Mutating a nanobody against an ASCH domain-containing protein

The target is an ASCH domain-containing protein from a Chloroflexota bacterium.

Target sequence: MTSVTEGSMEKLVLAITAEHADALLDGTRAADHRTSPPAHLPAKAYLAVVGTGTVVGECVLGERSGRTKAGWTLPVTKARRYKRPRPVADFGLQKIPRSFRYV

Starting nanobody, numbered sequentially rather than by an antibody scheme: EVQLVESGGGLVQAGGFLRLSCELRGSTVSDYVVAWFRQAPGKEREFVAGMDSGTKYAEFVKGRFTISRDNAKSTVYLQMSSLKPEDTAIYFCARSTFIDIEFTPEFMDYWGRGTQVTVSS

Backbone model:
């Protein structure tokens, strides 16, 4: 069995609604869904909230675990809310990406 | 609280025009995936047009309908032209908390009550 440590993971900024981010960060939801999954998973994902332009926390976004009518299911683990939201510029981007962007 | 309020439906002759509106109260249209669905009697609710970072249309309505938005009014529009009797249905506005998804009813988390469109021959 091959494990991936956080220090060797690729990192990405994940565009997300505030509502979905809250659900991941409080543990009521444990998966993300999207049509265009990142190619290199698992990855550390910085949760960038659309509308506010801020990163509110982070998680580990896992390999595709299934397919629904709406897209691929990506398991989420190790979700952690930041004490203060951070601007997306702290992560090397001028704006929130359409879906995600490696950083 | 988030509410979706449709308006603009009605009775129109074949070949006619209608503009449907969906006002998103309690949120802004730019923050969410928003879509129009329709349901004719005895049929399942089906996707018509959707908006995320771009636009997408069901194959049967391409060229006749245009989805657009006005962020200042938190309103999404469906401009319908060249209407046909088979377009007769209740039209629903819906939004999703997920970004970058296919437009399916199962992933919409808020729905309007719908507005009736009736196209007479």
């Amino acid at each position: 069995m091959t494990s991936v440590t956080e220090g060797s993971m690729e990192k990405l900024v994940l565009a997300i609604t505030a509502e979905h981010a809250d659900a991941l960060l409080d543990g009521t939801r444990a998966a993300d869904h999207r049509t265009s999954p990142p190619a290199h998973l698992p990855a550390k994902a910085y949760l960038a909230v659309v509308g506010t332009g801020t990163v509110v926390g982070e998680c580990v976004l896992g390999e595709r675990s299934g397919r629904t009518k709406a897209g691929w299911t990506l398991p989420v683990t190790k979700a952690r809310r930041y004490k203060r939201p951070r601007p997306v510029a702290d992560f090397g981007l001028q704006k929130i990406p359409r879906s995600f962007r490696y950083v | 609280e988030v509410q979706l309020v449709e308006s603009g439906g009605g009775l129109v002759q074949a070949g006619g025009f209608l503009r449907l509106s969906c006002e998103l109260r309690g949120s802004t249209v730019s923050d969410y995936v928003v879509a129009w669905f329709r349901q004719a009697p005895g049929k399942e609710r089906e996707f018509v047009a959707g908006m995320d970072s771009g636009t997408k249309y069901a194959e049967f309505v391409k060229g006749r309908f245009t989805i657009s938005r006005d962020n200042a009014k938190s309103t999404v529009y469906l401009q319908m032209s060249s209407l046909k009797p088979e377009d007769t249905a209740i039209y629903f506005c819906a939004r999703s908390t997920f970004i970058d998804i296919e437009f399916t009813p199962e992933f919409m988390d808020y729905w309007g009550r719908g507005t009736q469109v009736t196209v007479s021959s």

Every structure and binding outcome described here was computed, not measured.

1. Predicted affinity for the F98->L variant went down. In the starting binder, this CDR3 phenylalanine lay against the target's H20, R29 and H33. With leucine, the complex could not be modelled with confidence. The broad ring may have helped seat the loop in this design, which remained the best so far.

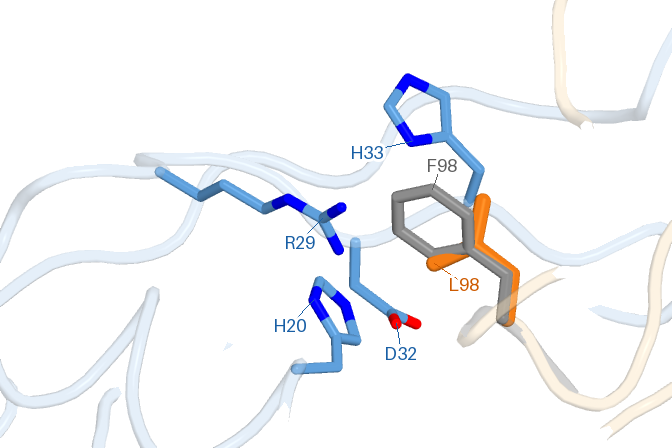
F98->L beside target H20, R29, D32 and H33, with the old side chain gray, the new one orange and target residues blue. Only one of the repeated predictions is pictured each time, with dashes for its possible hydrogen bonds; the discussion ignores those that don't recur across predictions.

2. The variant with D100->T and F107->G was predicted to bind far worse and was dropped. Binder D100 had hydrogen-bonded to target T35, S99 and the backbone of S36, while F107 covered target H33, T68 and A70. No reliable pose emerged. Threonine lacks the carboxylate and glycine has no side chain, so either loss could have been responsible.

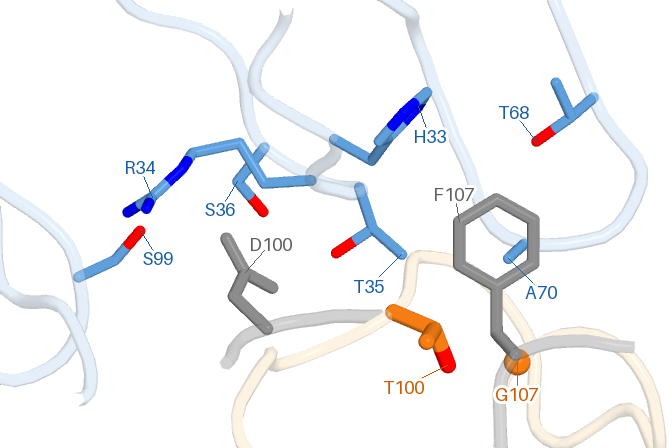
D100->T and F107->G, overlaid on the earlier pose, near target H33, T35, S36, T68, A70 and S99.

3. Mutated by F107->L, the binder was expected to hold the target less strongly. Its placement became uncertain, and F107 was retained. Leucine is still hydrophobic, so the target strand residues H33, T68 and A70 probably suited the size and flat shape of phenylalanine.

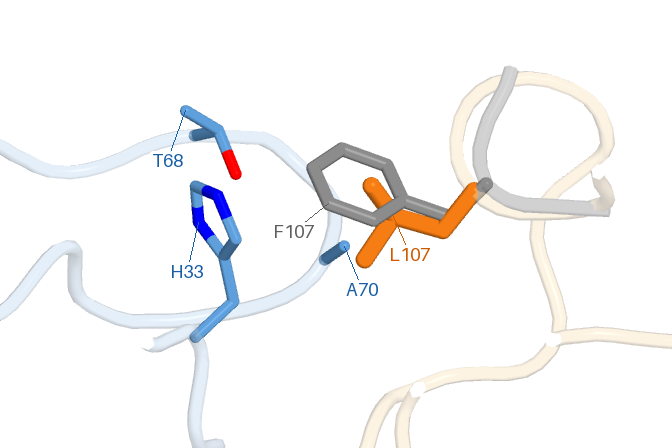
F107->L with target H33, T68 and A70.

4. Given D100->S and E102->F, the model expected greatly diminished binding. Binder E102 had touched target T35 and A70 and formed a backbone hydrogen bond with A70. The variant had no dependable pose and was discarded. Serine may have been unable to sustain the hydrogen bonds of D100, or the bulky ring may have displaced the loop.

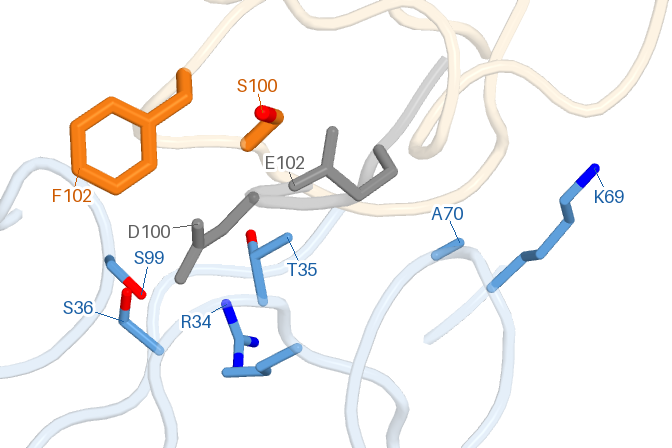
D100->S and E102->F near target R34, T35, S36, K69, A70 and S99.

5. Carrying D100->L and F107->Y, the binder was predicted to bind far worse than the best design so far, still the starting sequence. Again the model could not settle on a pose. Leucine put a nonpolar side chain among the target's T35 and S99 hydroxyls, a likely mismatch. The effect of tyrosine's added hydroxyl could not be judged separately.

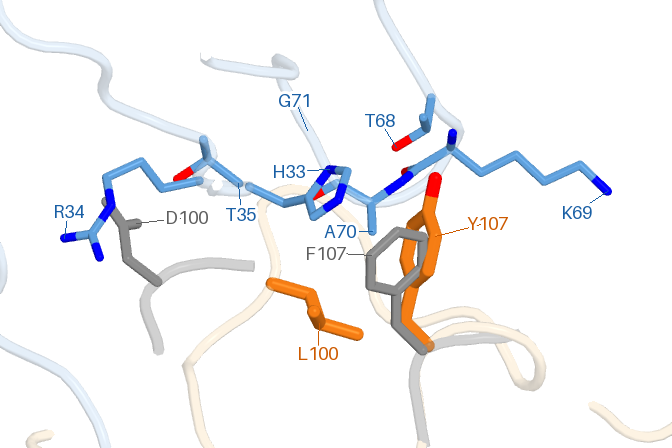
D100->L and F107->Y, overlaid on the earlier pose, near target H33, R34, T35, T68 and A70.

6. Predicted affinity for the variant with D31->S and F98->L stayed about the same, and it was not adopted. Binder D31, in CDR1, had only grazed target T17, V50 and G51, and serine made no lasting contact. L98 still met target H20 and H33 but lost R29, which now hydrogen-bonded to binder T97. Binder D109 also no longer sat near the like-charged target E19. Since F98->L alone had been unfavorable, replacing D31 apparently offset its cost.

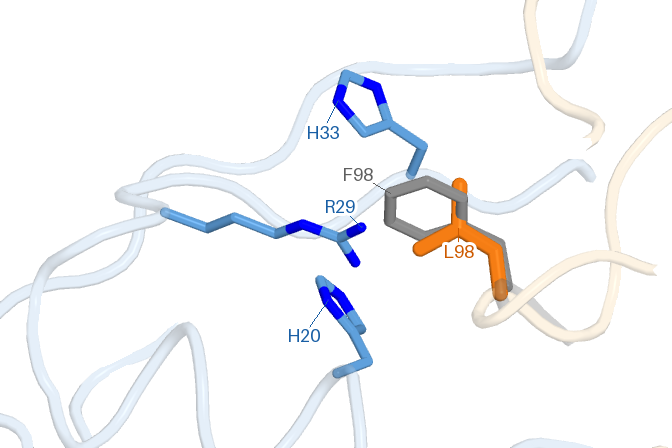
F98->L with target H20, R29 and H33.

7. The variant with R95->N and D100->K was set aside, with weaker predicted binding. Binder R95 had formed a salt bridge with E19 on a target helix, which neutral asparagine cannot do. Lysine reversed the charge at position 100, close to target R34. Either change might explain why no trustworthy pose was found.

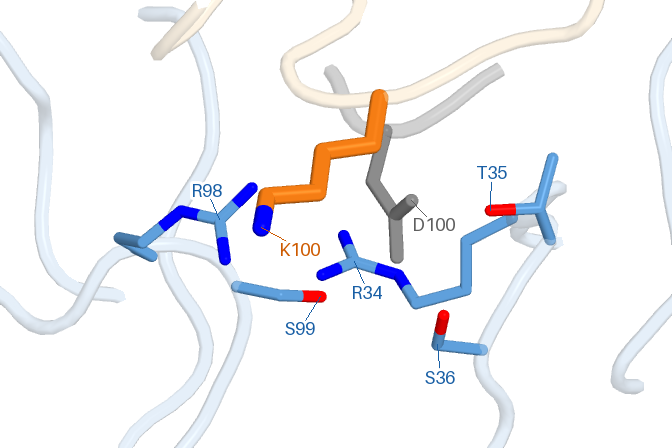
D100->K, overlaid on the earlier pose, near target R34, T35, S36, R98 and S99.

8. Mutated by D31->V, the binder was expected to hold the target more strongly, and this became the best design so far. Valine itself made no steady contact. Elsewhere, binder T97 gained a hydrogen bond to target R29, and binder D109 traded its proximity to target E19 for a salt bridge with R29. The benefit therefore seemed indirect. Serine had brought similar shifts, suggesting that removing the aspartate let CDR3 settle more favorably.

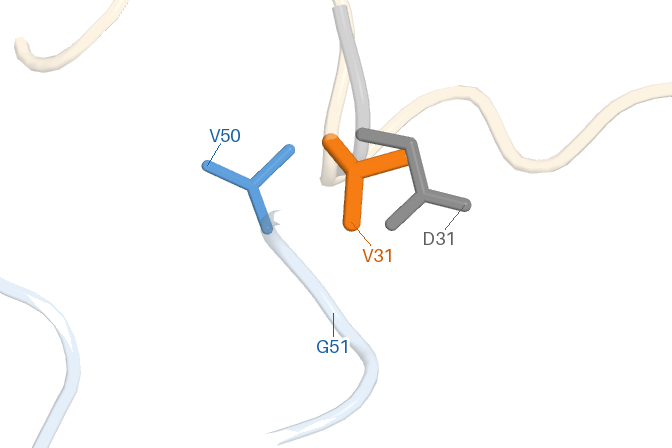
D31->V near target V50 and G51.

9. Given I99->V, the model expected diminished binding, so I99 stayed. In the D31->V design, this isoleucine rested against target A15, and valine touched both A15 and I16. These contacts did not explain the decline. Possibly the smaller side chain filled this nonpolar site less well.

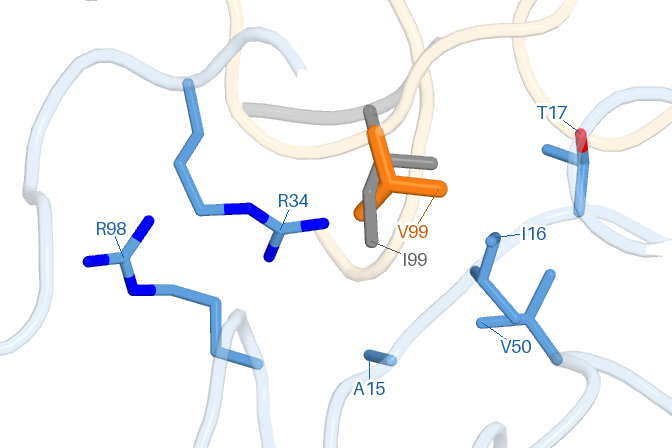
I99->V among target A15, I16, T17, R34, V50 and R98.

10. Carrying F98->L and E102->H, the binder was predicted to bind better than the best design so far, and both mutations joined V31. As before, L98 kept target H20 and H33 while giving up R29. H102 preserved the glutamate's contacts with target T35 and A70, including the backbone hydrogen bond. With no new contact, the cause of the gain was unclear. Histidine was never tested alone, but the pair showed that leucine at 98 was acceptable in this setting.

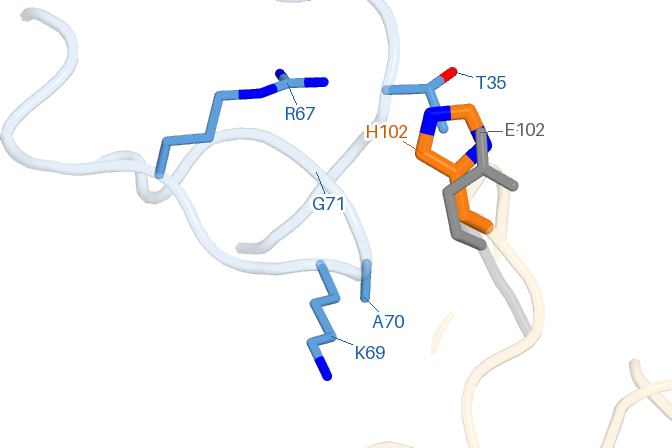
E102->H near target T35, R67, K69, A70 and G71.

11. Predicted affinity for the variant with R95->L and I99->V fell sharply, and neither mutation was kept. L95 lost the salt bridge to target E19 and found no other partner. V99 again touched target A15 and I16, and binder D100 gained a hydrogen bond to the backbone of target S36. I99->V alone had cost less in an earlier design, which suggested that losing the salt bridge added to the damage.

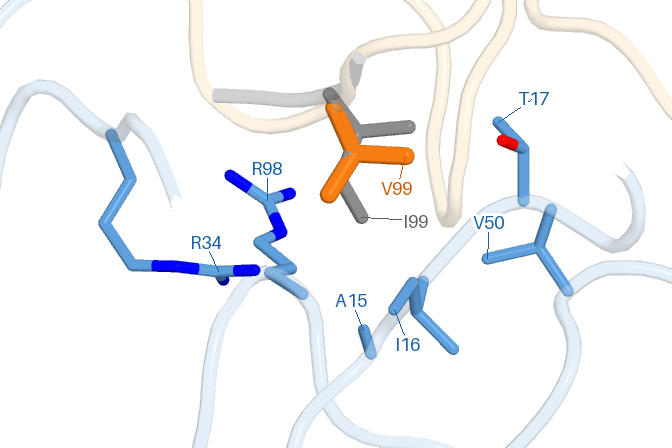
I99->V with target A15, I16, T17, R34, V50 and R98.

12. The F103->L variant brought no clear gain or loss in predicted binding, and F103 stayed. Neither side chain made sustained contact with the target. Although it lay within CDR3, this position seemed to contribute little directly.

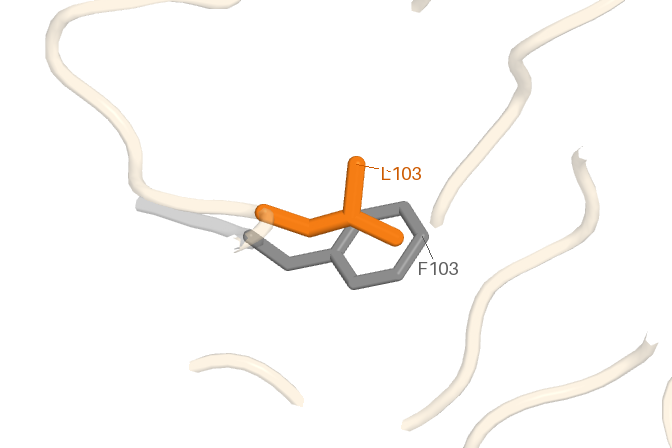
F103->L, with no target residue close enough to be drawn.

13. Mutated by H102->S and D109->N, the binder was expected to hold the target less strongly, so the variant was dropped. S102 kept the backbone bond to target A70 but no longer reached T35, and N109 lost the salt bridge to target R29. Binder T97, I101 and T104 also lost contacts with target R29, H33 and K69, respectively, although binder I99 gained one with target I16. Together, the shorter side chain and missing charge probably loosened CDR3.

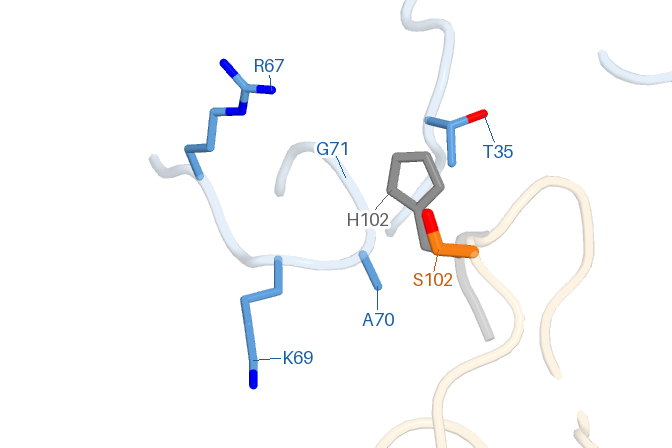
H102->S near target T35, R67, K69, A70 and G71.

14. Given S30->G and V33->P, the model expected greatly improved binding, and both were carried forward. Binder S30 had brushed target A18 and E19, whereas G30 lay lightly against target V50, G51 and T52. Binder V33 had made no steady contact, and P33 just reached target T17. Their neighbors changed more: binder V29 now leaned on target A18, V31 formed a backbone hydrogen bond with target V50, and Y32 moved from target V50 to T17. Glycine permits unusual backbone angles and proline restricts them, so the pair plausibly reshaped CDR1 to fit the target.

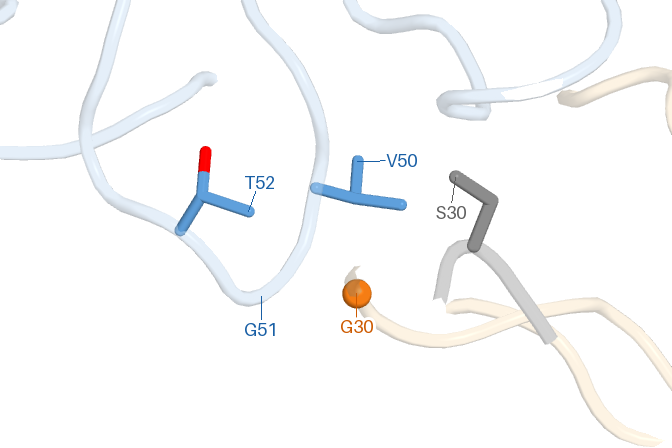
S30->G near target V50, G51 and T52, with the old binder overlaid on the new pose.

15. Carrying I101->K, the binder was predicted to bind far worse than the best design so far, and I101 stayed. Isoleucine had nestled against target H33 and A70, while lysine yielded no credible pose. A long, charged side chain was probably ill suited to this close packing.

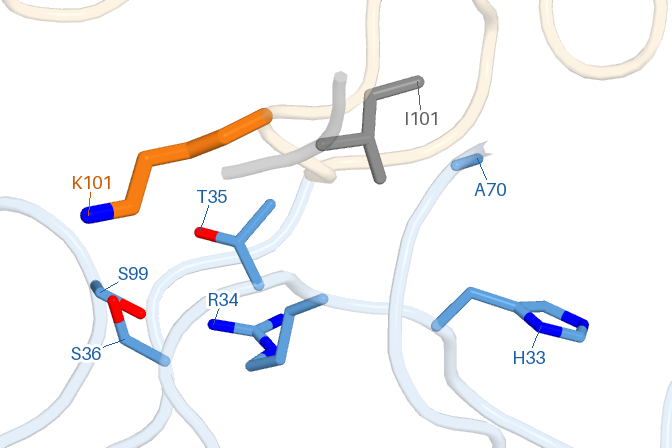
I101->K, overlaid on the earlier pose, near target H33, R34, T35 and A70.

16. Predicted affinity for the variant with R95->K and L98->I dropped steeply, and it was not kept. K95 still formed the salt bridge with target E19, and I98 still touched target H20 and H33. The losses were in CDR1: binder V29 left target A18, V31 lost its backbone bond to target V50, and Y32 lost a hydrogen bond to the backbone of target E19. One or both of these conservative mutations apparently disturbed the neighboring loop.

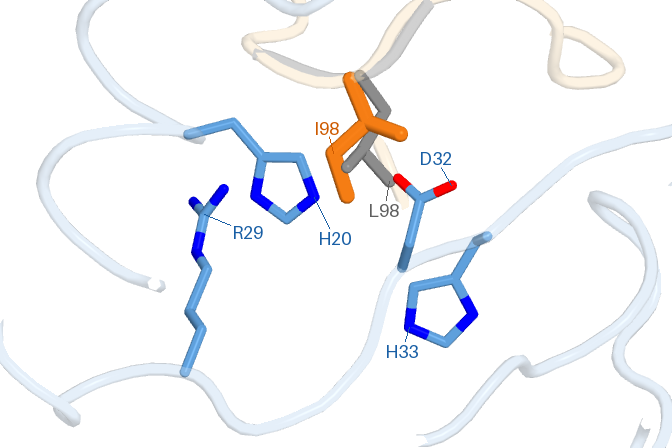
L98->I with target H20, R29, D32 and H33.

The best design overall was variant 14, carrying S30->G, D31->V, V33->P, F98->L and E102->H. It had a confidently modelled interface and was predicted to bind far better than the start.

Final sequence: EVQLVESGGGLVQAGGFLRLSCELRGSTVGVYPVAWFRQAPGKEREFVAGMDSGTKYAEFVKGRFTISRDNAKSTVYLQMSSLKPEDTAIYFCARSTLIDIHFTPEFMDYWGRGTQVTVSS

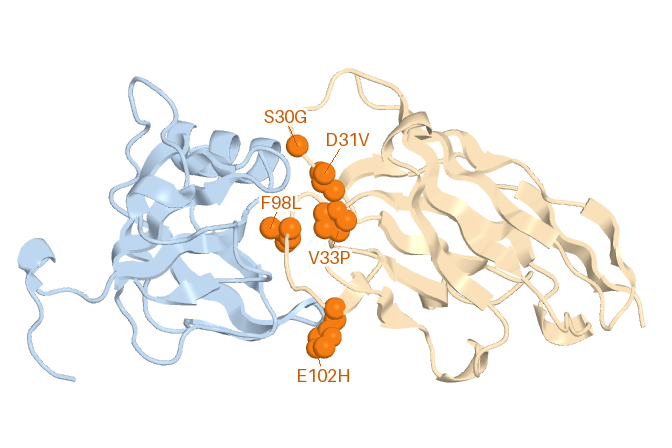
The final complex, with the target pale blue, the binder pale orange and side chains that differ from the start as orange spheres.

For this target, the predictions favor a CDR3 that combines hydrophobic packing with well-placed charges. On the binder, they favor I99 against target A15, I16, T17 and V50, and I101 and F107 against target H33 and A70. Leucine at 98 suits target H20 and H33 when accompanied by V31 and H102. Binder R95 and D109 pair with target E19 and R29, while D100 hydrogen-bonds to target T35, S36 and S99 and H102 spans T35 and A70. Support for these polar residues is less direct, since they were only changed alongside other positions. In CDR1, the predictions favor G30, V31 and P33, with the loop lying along target T17, A18, E19 and V50.

They argue against aspartate at binder position 31, valine at 99, lysine at 101 and leucine at 107. Replacing R95, D100 or D109 also looks risky, as every variant that did so had weaker predicted binding.